# Substitutions in a nanobody against a Paracoccaceae host attachment protein

Target, a host attachment protein from Paracoccaceae (possibly a single domain): MVREGMKTRRNMILVAAERDLRLLVADGSDEPIKELRHVRAADLDRAASDGLRLGRFPKLIADFVESEWRKGGYDRLTLVAGAQMLRDMRQELPDRLRDRIAAVLDREMIDRPLRDIAGQLRAVHAI

Starting nanobody: DVQLQASGGGSVQAGGSLRLSCVASQNSISDFILGWYRQVPGSQRERVALILFSSLYYAGSVEGRFTISRDNAKNSIYLQMNNLKPEDSAVYYCRAYYNGAYWGQGTQVTVSS

The predicted pose of the binder on its target:
């Protein structure tokens, strides 16, 4: 392989609300952002009805980010959430990931289509 | 809809081991909240183990003896059950939460003295 080990540097984009999370990626393709994962509040609620006892959601998000980051290929992290969730996520992220935060968008965008999220991220030069 | 197929049940003597498998019909299970439940006749199903993101949750009665794991390449989750006790005898079901909640068909585990 001519370019073994080289991968497109990717921006990991987390869009979060109180109990809902979307993992998006910007990787330089023709699509500005792609959605890789969506953990929905309704699915968490169903699991809770079956007896699942979750810890604090920001901690769960931080653990998730660390796990996904270890898969490789990301060089920066963008956070999109309301002010309180942004503070909570920053508190829970380990220092090495917190140092990779390249952009923050203080907006509730969990229910927005990808086009709207991409537009807001471009407006603040996060993508 | 997600379809789940559980297998690996059987009979074993106390102290033995079994490994349950559950295969999902979807292309990827990485977005799923996934777990194992069990039911003894006359009782409600109880949660045995669950995966949420990278977090693992266990019922106290199985902690240290059972291990839940995931293999995204095989679209499968597993329950490794060690040091089995007669009290572990039950029908075991896998459960998925992904745009809804889905049960697999049960697989019988019988542990004899």
């Amino acid at each position: 392989m001519v370019r073994e080990g080289m991968k497109t540097r990717r921006n990991m984009i987390l869009v979060a609300a109180e109990r809902d999370l979307r993992l998006l990626v910007a990787d330089g393709s023709d699509e500005p952002i792609k959605e890789l994962r969506h953990v929905r509040a309704a699915d968490l609620d169903r699991a809770a009805s079956d007896g699942l006892r979750l810890g604090r959601f920001p901690k769960l998000i931080a653990d998730f980010v660390e796990s996904e980051w270890r898969k490789g290929g990301y060089d920066r992290l963008t956070l999109v959430a309301g002010a309180q969730m942004l503070r909570d996520m920053r508190q829970e992220l380990p220092d090495r990931l917190r140092d990779r935060i390249a952009a923050v968008l203080d907006r509730e965008m969990i229910d927005r289509p990808l086009r709207d999220i991409a537009g807001q991220l471009r407006a603040v030069h996060a993508i | 809809d997600v379809q789940l197929q559980a297998s690996g049940g059987g009979s074993v003597q106390a102290g033995g081991s079994l490994r349950l498998s559950c295969v999902a019909s979807q292309n990827s299970i990485s977005d799923f909240i996934l777990g194992w439940y069990r039911q003894v006749p006359g009782s409600q199903r109880e949660r045995v183990a669950l995966i949420l993101f990278s977090s693992l949750y266990y019922a106290g009665s199985v902690e240290g003896r059972f291990t839940i794991s995931r293999d995204n390449a095989k679209n499968s989750i597993y329950l490794q059950m060690n040091n089995l006790k007669p009290e572990d005898s039950a029908v075991y079901y896998c459960r998925a939460y992904y745009n809804g909640a889905y049960w697999g068909q049960g697989t019988q585990v019988t542990v004899s003295s």

The target site has a hydrophobic patch formed by strand residue V39, loop residues L52 and L54, and helical residues L60 and F64. Around it lie the charged R37, D43, R46, D50 and D63. Each chain is numbered sequentially, without an antibody scheme.

All structures and binding outcomes here are computed, not measured. Each design makes substitutions in the baseline, the best binder so far.

## L52F + F53P + S55G + Y98R

In CDR2, binder L52 and F53 cover the hydrophobic patch. S55 grazes target L60 and D63, and CDR3's Y98 grazes target R40 and D43. Is binding lost with these substitutions?

Prediction: Yes, binding declines, and no reliable pose emerges. Proline may cost both hydrophobic contact and loop shape, though its effect is not isolated.

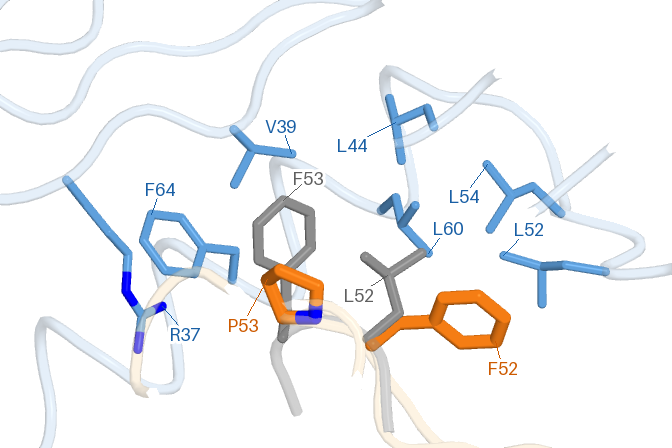
L52F + F53P overlaid on the baseline pose, with old side chains gray, new ones orange, and target residues including V39, L60 and F64 blue. These views use one predicted model apiece and draw its polar contacts as dashes; a bond that most other predictions lack is treated as absent in the text.

## F53P + S55L + Y97W + Y98R

Binder F53 rests on target V39, L60 and F64, and CDR3's Y97 hydrogen-bonds to target D50. Binder S55 and Y98 make only glancing contact. Would this set likely compromise the binder's hold?

Prediction: Yes, it would likely loosen. The complex is too uncertain to interpret. F53P and Y98R recur from the previous design, making both suspects.

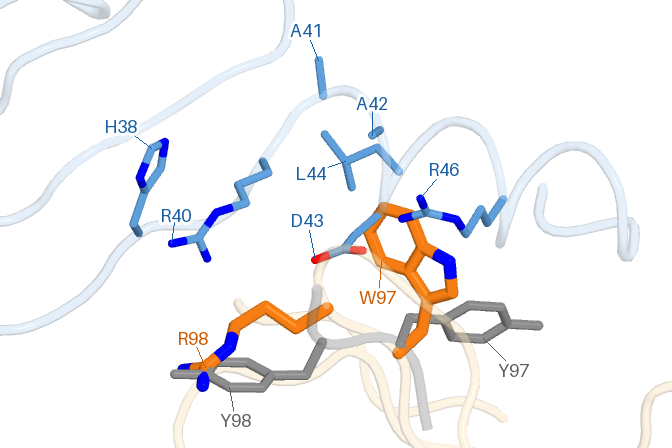
Y97W + Y98R overlaid on the baseline pose, near target R40, D43 and R46.

## S30D + S55R + Y57N + N99M

The backbone of CDR1's S30 hydrogen-bonds to target R37. Binder S55 skims target D63, Y57 lies against target L52, and N99 hydrogen-bonds to target R40 and D43. Does replacing them improve binding?

Prediction: Yes, greatly, and this becomes the baseline. R55 packs against target L60 and forms a salt bridge with D63. Binder D30, N57 and M99 keep their predecessors' partners, while S54 loses a hydrogen bond. Arginine plausibly helps because its long stem can cover a hydrophobic surface while its tip reaches an acid, but the gain belongs to the whole set.

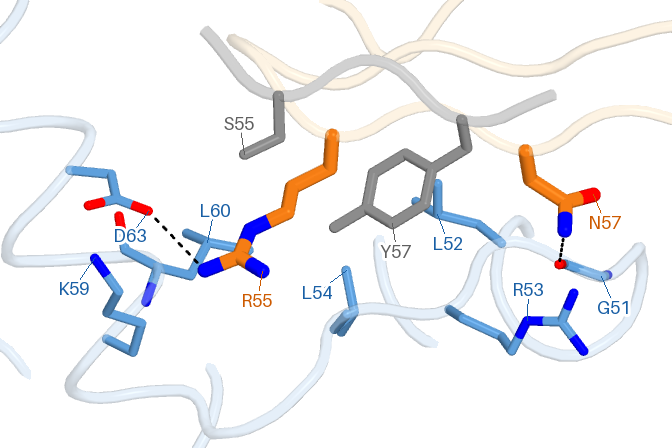
S55R + Y57N with target L52, L54, L60 and D63.

## L52V + N57W + Y97S + Y98F

Binder L52 and N57 both touch target L52. Y97 lies along target R46, A47 and D50, and Y98 brushes target R40 and D43. If the binder carried these substitutions, would binding get stronger?

Prediction: No, it would weaken sharply, with no dependable pose. Smaller side chains at binder positions 52 and 97 may leave gaps, or tryptophan may crowd the target loop.

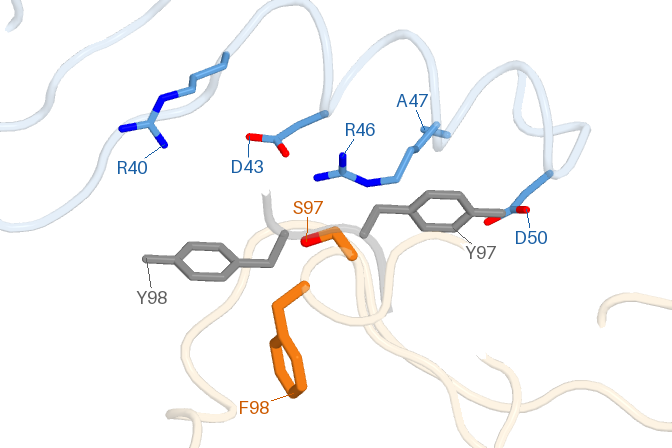
Y97S + Y98F with target D43, R46 and D50.

## R95Y + M99I

In CDR3, R95 forms a salt bridge with target D50. M99 leans on target R40, and its backbone hydrogen-bonds to target D43. Is binding better after R95Y + M99I, or not?

Prediction: It is much worse, and the binder cannot be placed with confidence. Tyrosine cannot replace arginine's charge, and branched isoleucine may strain the loop. Either could explain the loss.

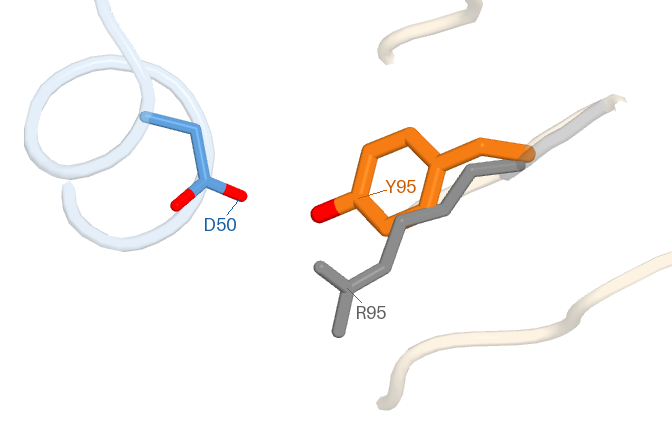
R95Y overlaid on the baseline pose beside target D50.

## L50V + L52H + F53W + R55S

Binder L50 and L52 meet target L52, F53 covers target V39, L60 and F64, and R55 pairs with target D63. Is this CDR2 variant worth synthesizing for tighter binding?

Prediction: No, it probably binds far worse. No clear pose is found. Serine gives up the salt bridge, and the other substitutions likely disturb the hydrophobic fit by altering size and polarity.

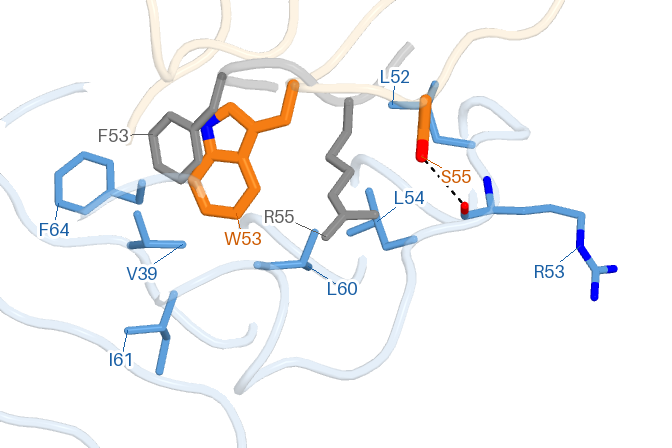
R55S + F53W with target V39, L54, L60 and F64.

## D30F + Y97N + G100W

Binder D30 touches target R37, Y97 hydrogen-bonds to target D50, and the G100 backbone bonds to target D43. Is binding lost with these substitutions?

Prediction: No, it is roughly preserved, and the baseline stays. In a shifted pose, F30 and N97 make faint contact and W100 has no steady partner. Binder D31 gains target F64, and F53 trades target V39 for D63 and S67. These contacts may offset the losses, suggesting that Y97 is replaceable in some settings.

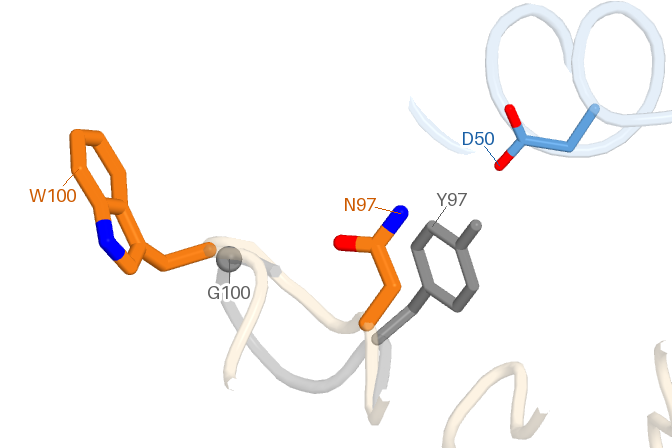
Y97N + G100W near target D50, with the baseline binder overlaid on the new pose.

## S54G + Y97R + Y98K

Binder S54 lightly touches target D63, Y97 spans target R46, A47 and D50, and Y98 sits loosely by target R40 and D43. Would this set likely compromise the hold?

Prediction: Unlikely; the hold probably stays about the same, and the substitutions are not kept. The pose shifts, with salt bridges from R97 to target D50 and from K98 to target D43. However, R97 approaches the like-charged target R46, and binder I33 loses packing, which may cancel the benefit.

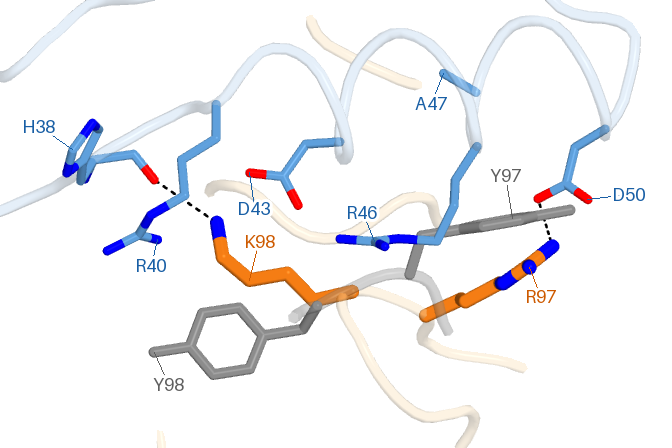
Y97R + Y98K with target H38, D43, R46 and D50.

## D30V + F53L

Binder D30 rests against target R37, and F53 against target V39, L60 and F64. Does D30V + F53L improve binding?

Prediction: Yes, and it becomes the baseline. V30 still touches target R37, L53 keeps target V39 and F64, and binder L52 now reaches target L60. The smaller leucine may let its neighbour settle into the patch, although D30V could also be responsible.

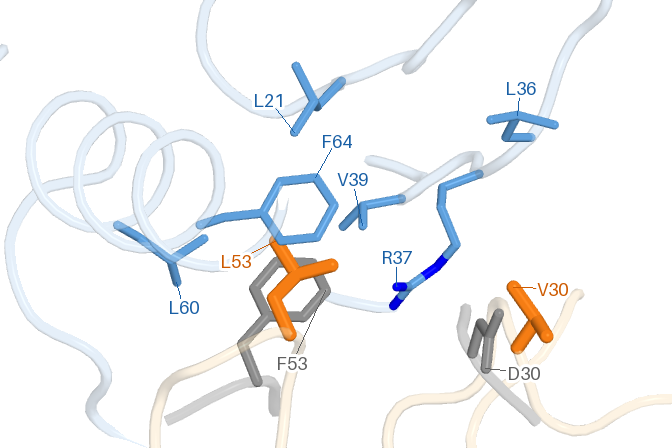
F53L + D30V with target R37, V39, L60 and F64.

## D31G + L52W + R95H + G100P

Binder D31 contacts target R37 and H38, and binder L52 nestles among target V39, L54 and L60. R95 pairs with target D50, and the G100 backbone bonds to target D43. With these substitutions, would binding get stronger?

Prediction: No, it would become much weaker. The pose moves and W52 spreads across the patch, but G31 hardly touches the target, and H95 and P100 have no stable contact. Broader hydrophobic coverage apparently fails to repay the lost polar bonds.

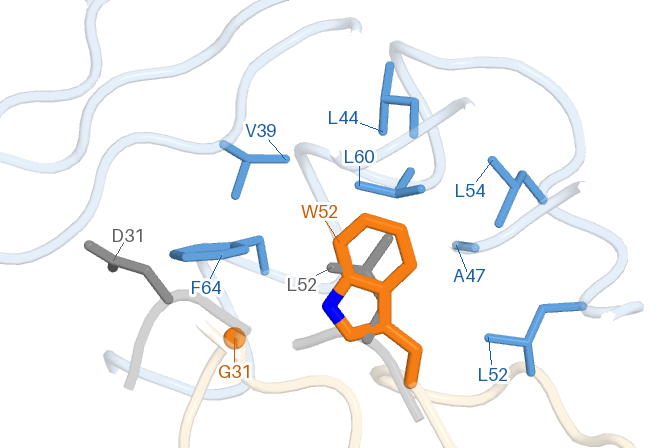
L52W + D31G with target V39, L44, L54, L60 and F64.

## F32Y + L53F + Y98L

CDR1's F32 has no steady target contact. Binder L53 touches target V39 and F64, and Y98 only grazes target R40 and D43. Is binding better after these substitutions, or not?

Prediction: Better, yes, and this is the new baseline. In a shifted pose, the restored F53 lies along target L60, D63, F64 and S67, while L98 packs against target D43 and F64. Binder D31 also reaches F64, and Y32 remains unengaged. Enclosing the target's F64 ring may drive the gain, and the preferred residue at binder position 53 seems to depend on its surroundings.

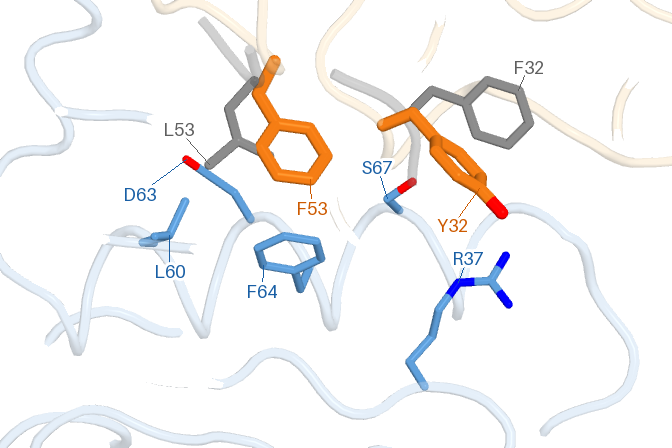
L53F + F32Y near target L60, D63, F64 and S67, with the previous baseline overlaid on the new pose.

## L50W + Y97F

Binder L50 sits against target D50 and L52. Y97 leans on target R46 and hydrogen-bonds to target D50. Is L50W + Y97F worth synthesizing if the goal is tighter binding?

Prediction: No, it probably binds much worse. W50 keeps target L52, and F97 packs broadly but lacks the hydrogen-bonding hydroxyl. As the pose shifts, binder Y37 and R95 engage target D50, while R55 and N57 lose contacts with the target loop. Bulky tryptophan may be pushing CDR2 away.

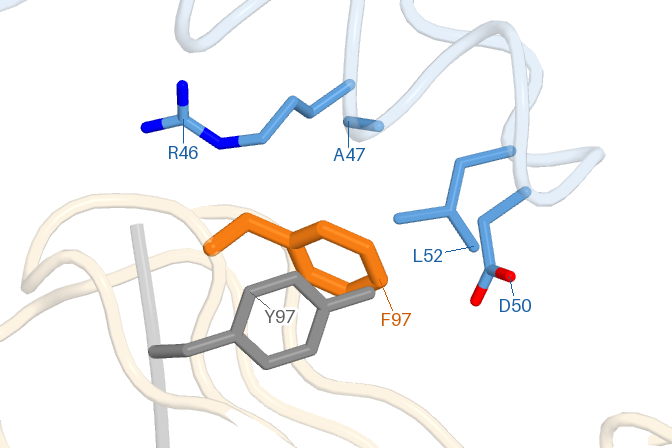
Y97F with target R46, A47, D50 and L52.

## S28N + R55L + N57Y + L98Y

Binder S28 skims target K71, and L98 touches target D43 and F64. R55 pairs with target D63, and R55 and N57 hydrogen-bond to the target backbone at L54 and G51, respectively. Is binding lost with this set?

Prediction: Yes, it declines steeply. L55 and Y57 still pack against the target but make none of those polar bonds, Y98 loses target F64, and N28 is unengaged. Binder Y32 finds new contacts in the altered pose, apparently too little compensation.

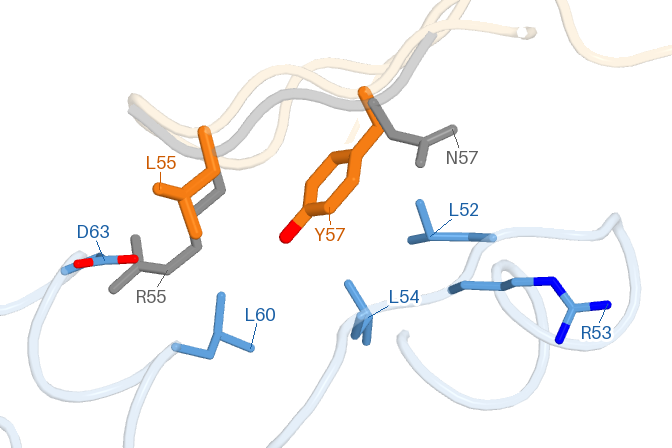
R55L + N57Y near target L52, L54, L60 and D63, with the baseline binder overlaid on the new pose.

## L50V + F53H + L56Y + N57R

Binder L50 and N57 contact the target's D50 to L52 stretch, which L56 just brushes, and F53 lies on the target helix around F64. Would these substitutions likely compromise the hold?

Prediction: Yes, severely, leaving no trustworthy pose. Histidine is smaller and more polar than phenylalanine and may cover the helix poorly, but any of these CDR2 changes could contribute.

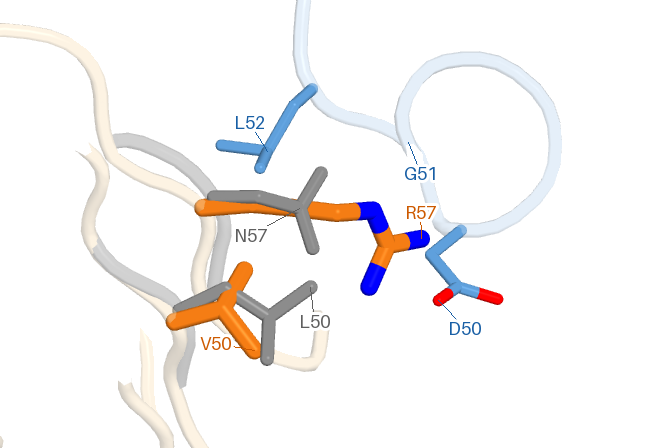
N57R + L50V overlaid on the baseline pose, near target D50, G51 and L52.

## I33W + L98V

CDR1's I33 fits against target A47 and L52, and CDR3's L98 against target D43 and F64. Does I33W + L98V improve binding?

Prediction: No, it makes binding far worse, and the pose is unresolved. Both positions stay hydrophobic, so shape is the likelier problem: tryptophan may be too large, or valine too short.

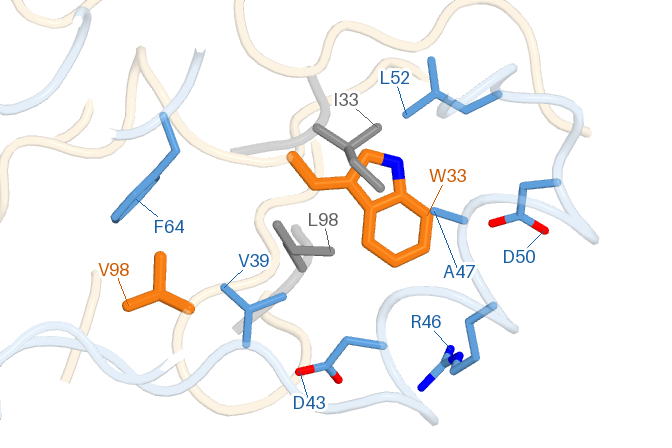
I33W + L98V with target D43, A47, L52 and F64.

## L50R + L52G + F53L + R55F

Binder L50 touches target D50 and L52, while binder L52 only skims the patch. F53 and R55 both engage target L60 and D63. If the binder carried this set, would binding get stronger?

Prediction: No, it would weaken greatly, with no convincing pose. F53L appeared in an earlier improvement, so suspicion falls more on the charge at binder position 50, the flexible glycine or the removal of R55.

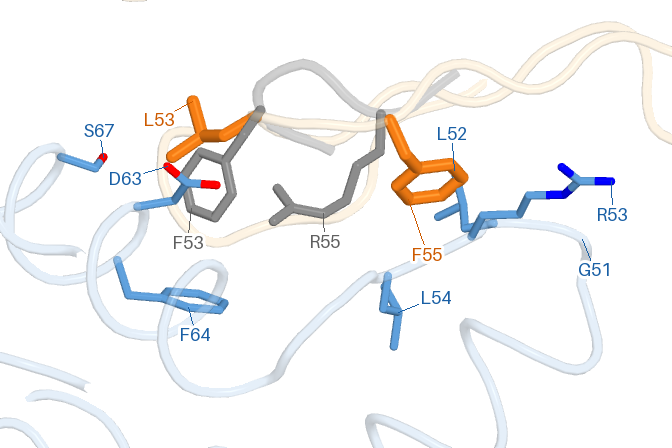
R55F + F53L overlaid on the baseline pose, near target L54, D63, F64 and S67.

## What the target wants from a binder

The best design overall: DVQLQASGGGSVQAGGSLRLSCVASQNSIVDYILGWYRQVPGSQRERVALILFSRLNYAGSVEGRFTISRDNAKNSIYLQMNNLKPEDSAVYYCRAYLMGAYWGQGTQVTVSS

It carries S30V + F32Y + S55R + Y57N + Y98L + N99M, has a confidently modelled interface, and is predicted to bind far better than the start.

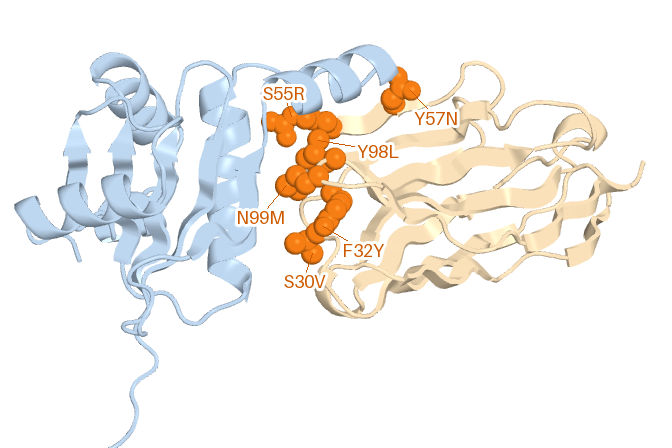
The final complex, with the target pale blue, the binder pale orange and side chains that differ from the start as orange spheres.

The predictions favor a closely fitted hydrophobic centre. Binder F53 and L98 meet target F64, while the medium-sized I33 and L50 meet target L52. Leucine also serves at binder position 53 in an earlier pose, and M99 adds packing against target R37 and V39.

Around that centre, they favor matched polar partners: R55 for target D63 and the L54 backbone, N57 for the target G51 backbone, D31 for target R37, and Y97 for target D50. Binder positions 30 and 97 allow some variety.

They disfavor designs that put proline at binder position 53 or tryptophan at 33, or that replace binder L50, L52, R55 or R95, although R95's salt bridge is absent from the final pose. Every substitution comes with others, so these preferences are inferences from combinations.